# Shaping a minibinder against a trafficking protein particle complex subunit

A phenylalanine sits at the heart of this site, among leucines and tyrosines on the target's helices. The target is a trafficking protein particle complex subunit from Elasmobranchii, possibly just one domain of it. Our 68-residue minibinder meets it mainly through its third helix. However plausible they look, all structures and binding effects here are computed, not measured.

Target: MSQQSSRRPEKQKISTELFILTYGTLVAQLCEDYEKDEDINKQLDKMGRNIGMKLVEDFLARSNIAQCRNFYETADVIAKVAFKMYLGVTPRVTFWSQAGDDCSLFLEKNPLLGYVEIPEKHSCLLYSNMICGILKGALKMVRLQVDIQLLQDLVKDDKVTEIRMKLMRRHKVVRTVEKEQRYCGDT

Starting binder: SLPTQEEVKKLVDENPEIPVLRKLFDRAKEIYDEYERLKASGAGSEEEREALKAYAEFILLFIVLISP

The two are predicted to dock like this:
């Protein structure tokens, strides 16, 4: 069907702005309800995974993207299609390892950081952690085990948001499903 | 604050070509009304927190699903 010059930029901006406002309100409320940043980060991750698991079918149906052949394609689809579709931004995919199983998504201006000021006592808060959760939930549904870490976030005095993605190399054994070893360093 | 029901309804009314949005709005309203009831009862409890998180999860998913 012929697409007459894209007319959706205003609708995408409105839905993106509503998402950002709602997200900031949620984080502010979690900060009031939970004392430890670790618990807030876990809640954001869990909520993100729930959303991501439900979102993946819609994403695949709307994007018309065939299954990716390798991790390069997976990362490219995440950055150019998924982030653009849902957040209106396109992060850079950089810092590829030689094996092609480890890279970073860089958002030079994280759109989530517009509406909430986080008190300094929340120095360990991972403000954007729901994005990591969404990625984990969605990728698990397409049977990719990817370790995802939020390395930088604007809220923590960082100028960019960096999400590290590492494809886990394992041959799945039925009895050991979900027991992937993760090495996050000090978190 | 979380988006008001008026703000969400405005978005639904502006997208009449997506009829499922009204059904989703009705569901969001039900969840929010339950949260308000728990809050007014003075529970201040895990049930109230879980209801708020359920509402936020639904609203965030709703916003994503209506993205063009």
């Amino acid at each position: 069907m012929s697409q007459q010059s894209s007319r959706r930029p205003e609708k995408q901006k409105i839905s993106t702005e509503l998402f950002i406002l709602t997200y900031g309100t949620l984080v502010a409320q979690l900060c009031e309800d939970y004392e430890k940043d670790e618990d807030i980060n876990k809640q954001l991750d869990k909520m993100g995974r729930n959303i991501g698991m439900k979102l993946v079918e819609d994403f695949l149906a709307r994007s018309n993207i065939a299954q990716c052949r390798n991790f390069y394609e997976t990362a490219d689809v995440i950055a150019k299609v998924a982030f653009k579709m849902y957040l209106g931004v396109t992060p850079r995919v950089t810092f590829w390892s030689q094996a092609g199983d480890d890279c970073s998504l860089f958002l030079e201006k994280n759109p989530l950081l517009g509406y909430v000021e986080i008190p300094e006592k929340h120095s360990c808060l991972l403000y954007s952690n729901m994005i990591c959760g969404i990625l984990k939930g969605a990728l698990k549904m397409v049977r990719l085990q990817v370790d995802i870490q939020l390395l930088q976030d604007l809220v923590k005095d960082d100028k960019v948001t960096e999400i590290r993605m590492k494809l886990m190399r394992r041959h799945k054994v039925v009895r050991t499903v979900e027991k992937e070893q993760r090495y996050c360093g000090d978190t | 604050s979380l988006p008001t029901q008026e703000e969400v309804k405005k978005l639904v009314d502006e997208n009449p070509e997506i009829p499922v949005l009204r059904k989703l709005f009705d569901r969001a309203k039900e969840i929010y009304d339950e949260y308000e009831r728990l809050k007014a009862s003075g529970a201040g409890s895990e049930e109230e927190r879980e209801a708020l998180k359920a509402y936020a999860e639904f609203i965030l998913l709703f916003i994503v699903l209506i993205s063009p």

Every swap is made in the binder, on the running best, which is initially the starting sequence.

## S to A at position 1, L to F at position 65

This variant is predicted to be less able to bind. Before the swaps, the backbone of S1 hydrogen-bonds to target T25, and L65 in helix 3 rests against target D58. The variant has no reliable pose, so we cannot assign blame. Both swaps are dropped.

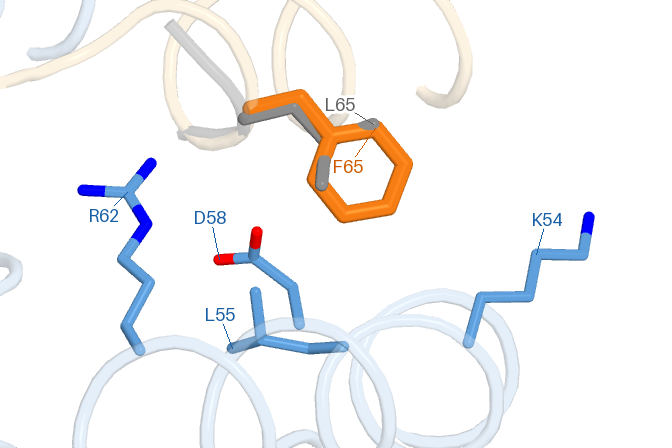
L to F at position 65 near target K54, L55, D58 and R62, with the old side chain gray, the new one orange and target residues blue. Throughout, dashed lines are the polar contacts of just the one model drawn; a bond that most other predictions lack is treated as absent in the text.

## L to K at position 52, P to I at position 68

With these swaps, the binder is expected to bind much as before. In helix 3, K52 hydrogen-bonds to target Q29, which leucine simply leaned on. The terminal residue moves from target R8, K11 and Q12 to R62, M85 and Y86. New contacts need not be better ones, and neither swap stays.

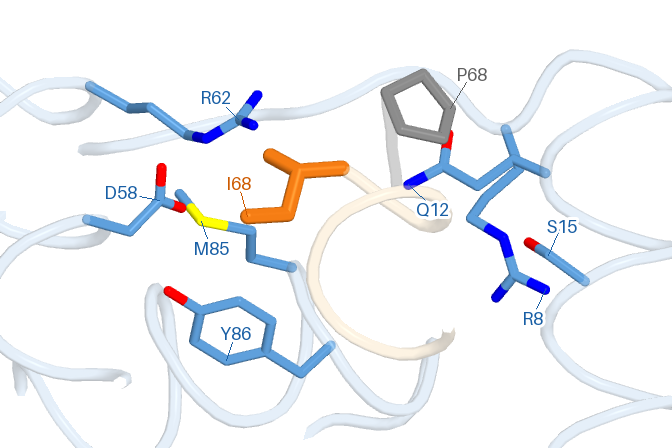
P to I at position 68, with target R8, Q12, R62, M85 and Y86.

## N to S at position 15, L to F at position 60

Engineered into the running best, this pair loosens predicted binding. Loop residue N15 had hydrogen-bonded to target K11, while L60 filled a largely hydrophobic pocket of target F19, T22, Y23, I51 and M130. A ring may crowd that pocket, but without a trustworthy pose this is a guess. We discard both.

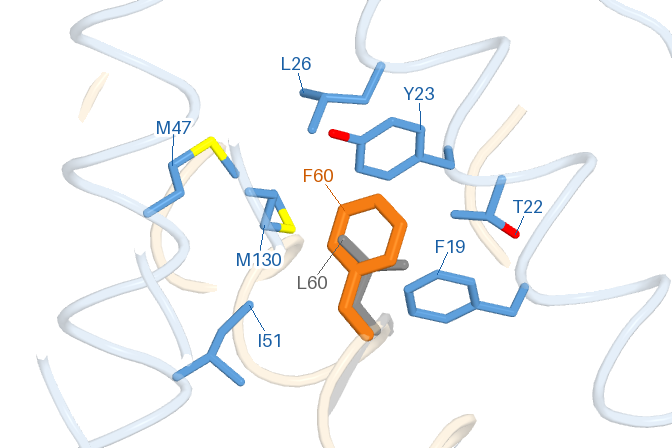
L to F at position 60, with target F19, T22, Y23, I51 and M130.

## I to N at position 18, L to F at position 52

The computed effect here is improved engagement. Loop position 18 makes no lasting target contact either way. F52 keeps leucine's contact with target Q29 and also reaches L26, while binder L61 gains target I51. The broader hydrophobic side chain is the likelier contributor, though it is not tested alone. This becomes the running best.

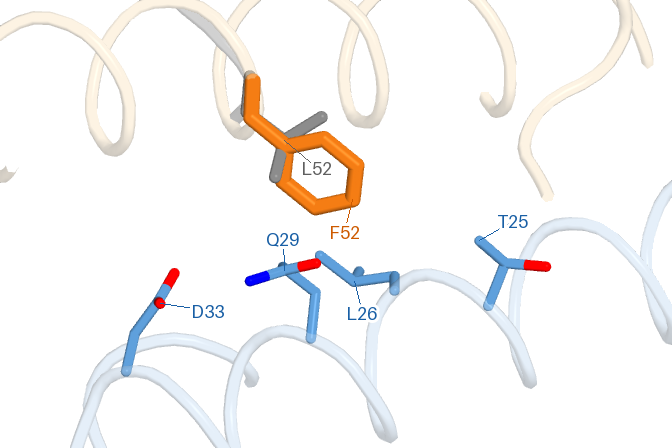
L to F at position 52, with target T25, L26, Q29 and D33.

## V to L at position 64, S to D at position 67

Swap these in and we get a stronger predicted binder. L64 meets the same target residues as valine, F19, L55 and Y86, but its longer side chain may fill the space better. Further along helix 3, D67 hydrogen-bonds to target S15, replacing a backbone bond to target R62. Binder P68 trades target K11 for R62. Both swaps carry forward.

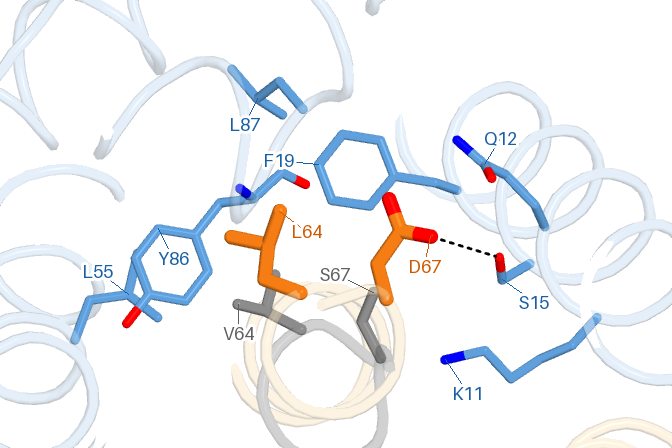
V to L at position 64 and S to D at position 67, with target S15, F19, L55 and Y86.

## S to E at position 1, L to V at position 64

Consider this pair: it badly hurts predicted binding. E1 keeps the backbone bond to target T25 and adds packing there, and V64 retains target F19, L55 and Y86. The contacts alone do not explain the drop. Valine may underfill the pocket, or the new charge may matter. The running best stands.

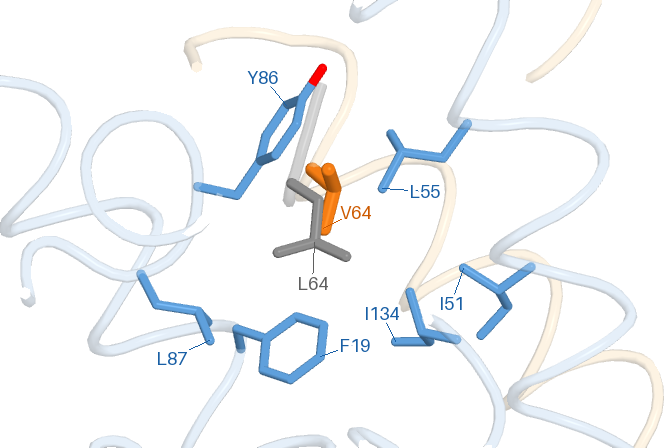
L to V at position 64, with target F19, L55, Y86 and L87.

## L to E at position 2, F to L at position 52

This variant is modelled as far less able to bind. L2 had rested on target T25, whereas charged E2 finds no stable partner. Shrinking position 52 gives up target T25 and L26, leaving Q29. Other contacts reshuffle, and binder D67 loses its bond to target S15. Lost packing at either position could be responsible, and neither swap is kept.

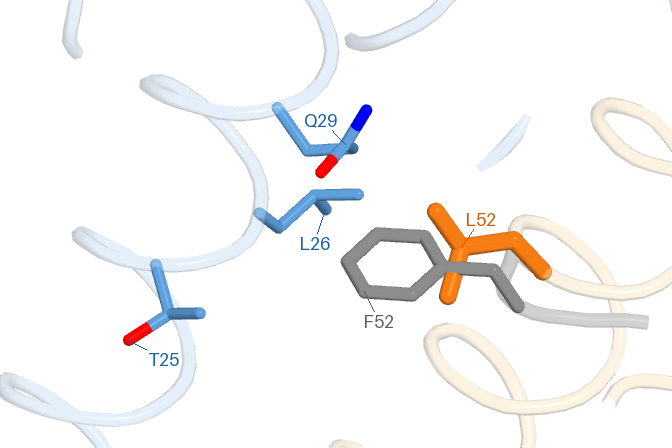
F to L at position 52, with target T25, L26 and Q29.

## N to R at position 15, P to A at position 68

With these swaps, the binder is predicted to bind more avidly. Position 15 only grazes the target, at K11 before and I14 after. A68 lets go of target M85, keeps R62 and Y86, and adds a backbone hydrogen bond to R62. Unlike proline, alanine leaves the backbone flexible, which may help the tail settle. Binder I63 gains target T22, while binder A56 loses target L26. We keep both swaps.

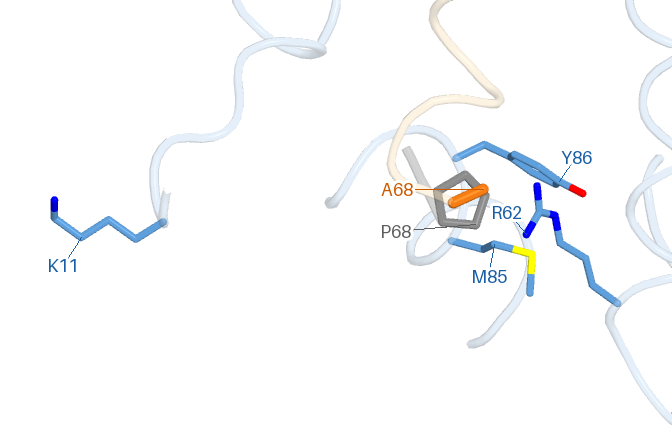
P to A at position 68, with target R62, M85 and Y86.

## R to Y at position 49, L to I at position 64

Built into the running best, this pair weakens modelled binding. In helix 3, Y49 spreads over target Q29, L30, D33 and Y34, where arginine met just D33. I64 keeps target F19, L55 and Y86 but loses L87, which leucine now reaches. Isoleucine branches next to the backbone, like valine, and may fit less well. Both are dropped.

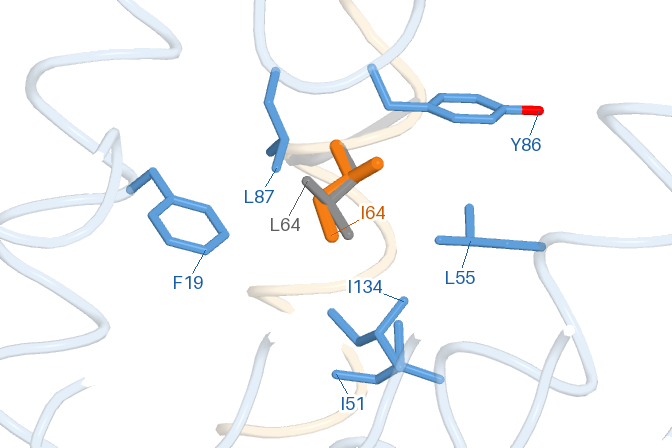
L to I at position 64, with target F19, L55, Y86 and L87.

## E to Q at position 50, F to L at position 52, L to G at position 60

Predicted engagement is sharply reduced, and no dependable pose emerges. E50 had only brushed target Y34, but F52 covered target L26 and Q29, and L60 filled the pocket beside target F19. Glycine would empty that pocket and tends to destabilize helices, so it is a natural suspect, alongside the smaller residue at 52. Nothing carries forward.

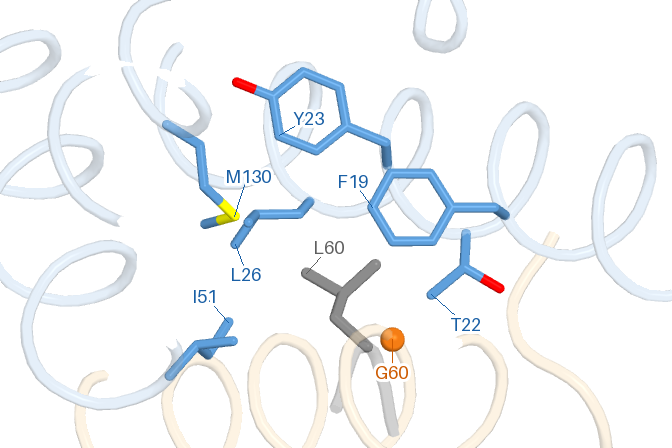
L to G at position 60, laid onto the earlier design's pose, with target F19, T22, Y23, I51 and M130.

## F to Y at position 25, A to I at position 28, D to S at position 67

Make these swaps and the binder ends up stronger in the model. Positions 25 and 28, in helix 2, have no steady contact with the target, so any effect is probably indirect. S67 keeps aspartate's hydrogen bond to target S15 and shifts its packing from S15 to Y86. Binder S1 and A56 regain target T25 and L26, respectively, although binder R15 now lies near the like-charged target K11. All three stay.

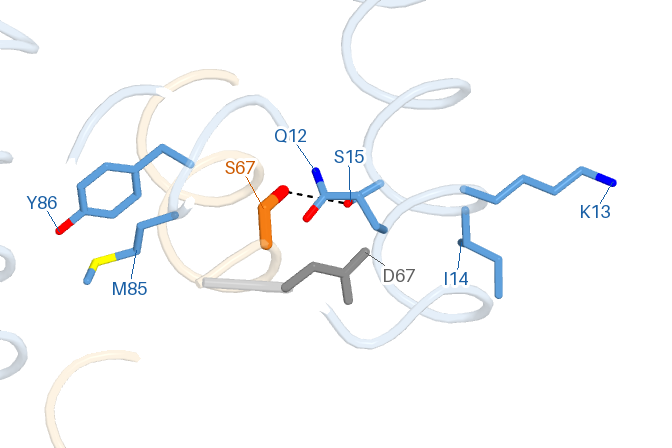
D to S at position 67, with target S15, M85 and Y86.

## K to L at position 53, I to V at position 59

These helix 3 swaps hardly change predicted binding. K53 packs against target L30, Q43 and M47 and hydrogen-bonds to Y34 and Q43, yet leucine retains only the Q43 packing. Position 59 skims target T22 either way, and binder A56 loses target L26. Lysine's bonds may barely repay the cost of displacing water. The running best is unchanged.

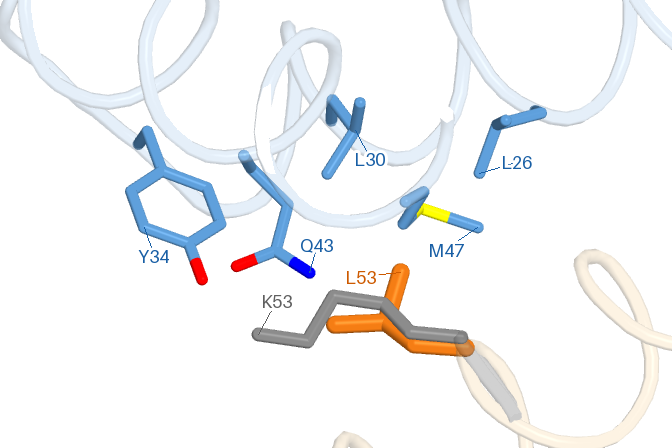
K to L at position 53, with target L30, Y34, Q43 and M47.

## G to Y at position 44, K to L at position 53, L to V at position 64

This variant is expected to bind less well. Loop position 44 stays clear of the target, L53 again keeps only target Q43, and V64 loses target L87. Binder F52 and A56 lose target L26, and binder L65 loses its backbone bond to target R62. Since L53 was just tolerated, suspicion falls on valine or the lost loop glycine. We discard the design.

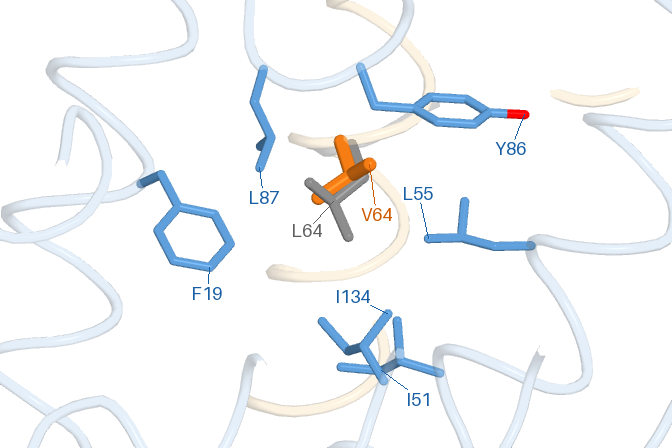
L to V at position 64, with target F19, L55, Y86 and L87.

## F to M at position 52, L to F at position 61

With this pair, the binder may well bind as before, by prediction. M52 still spans target L26 and Q29, suggesting that reach matters more than a ring. F61 keeps leucine's partners, target I51, K54 and L55. Binder S1 and P3 lose target T25 and L18, respectively. Neither swap is adopted.

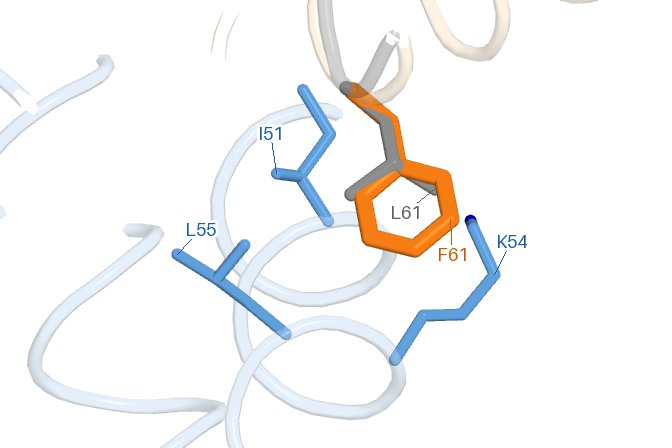
L to F at position 61, with target I51, K54 and L55.

## E to S at position 17, L to M at position 65

Introduced into the running best, these swaps preserve computed binding. Loop position 17 has no steady partner before or after. M65, flexible and nonpolar, reproduces leucine's packing on target D58 and its backbone bond to target R62. We keep the running best.

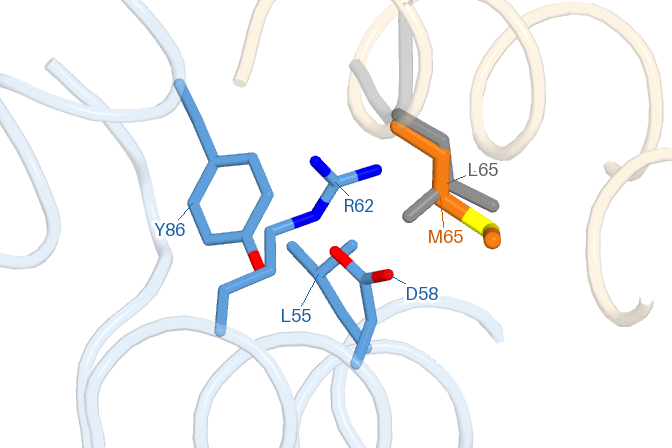
L to M at position 65, with target L55, D58 and R62.

## L to R at position 64, L to Y at position 65

Predicted engagement is greatly reduced, and the binder adopts a different pose. R64 abandons target F19, L55, Y86 and L87 for a salt bridge with target D58. Y65 leaves target D58 and R62 and merely brushes K11 and S15. Burying a charge in a hydrophobic pocket is costly, which could explain the move. Both swaps are rejected.

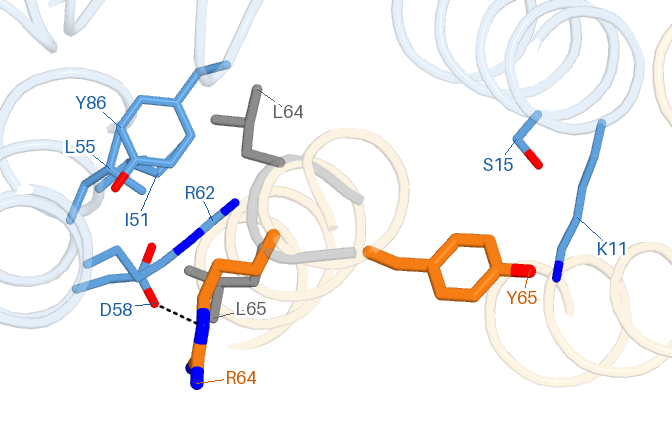
L to R at position 64 and L to Y at position 65, with target K11, S15, L55, D58, R62 and Y86.

## What this target wants

The overall best is the design that introduced Y25 and I28 and restored S67. It also carries R15, N18, F52, L64 and A68. It is predicted to bind far better than the start, with a confidently modelled interface.

Final binder: SLPTQEEVKKLVDERPENPVLRKLYDRIKEIYDEYERLKASGAGSEEEREAFKAYAEFILLFILLISA

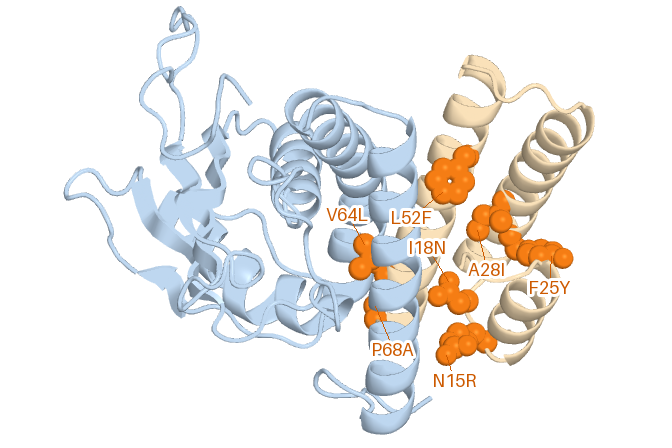
The final complex, with the target pale blue, the binder pale orange and side chains that differ from the start as orange spheres.

The predictions favor a hydrophobic face on helix 3, with binder L60, I63 and L64 gathered around target F19. Leucine is preferred at 60 and 64. Position 52 seems to need a nonpolar side chain that reaches target L26, such as phenylalanine or methionine. Position 61 accepts leucine or phenylalanine, and 65 accepts leucine or methionine. At the tail, the favored design has small residues, with S67 bonding to target S15 and A68 against target R62 and Y86, while the hydrogen bonds of binder K53 appear dispensable.

Because swaps always came together, the cautions are inferences. The predictions argue against glycine or phenylalanine at 60, valine, isoleucine or arginine at 64, aromatic rings at 65, and glutamate at 1 or 2.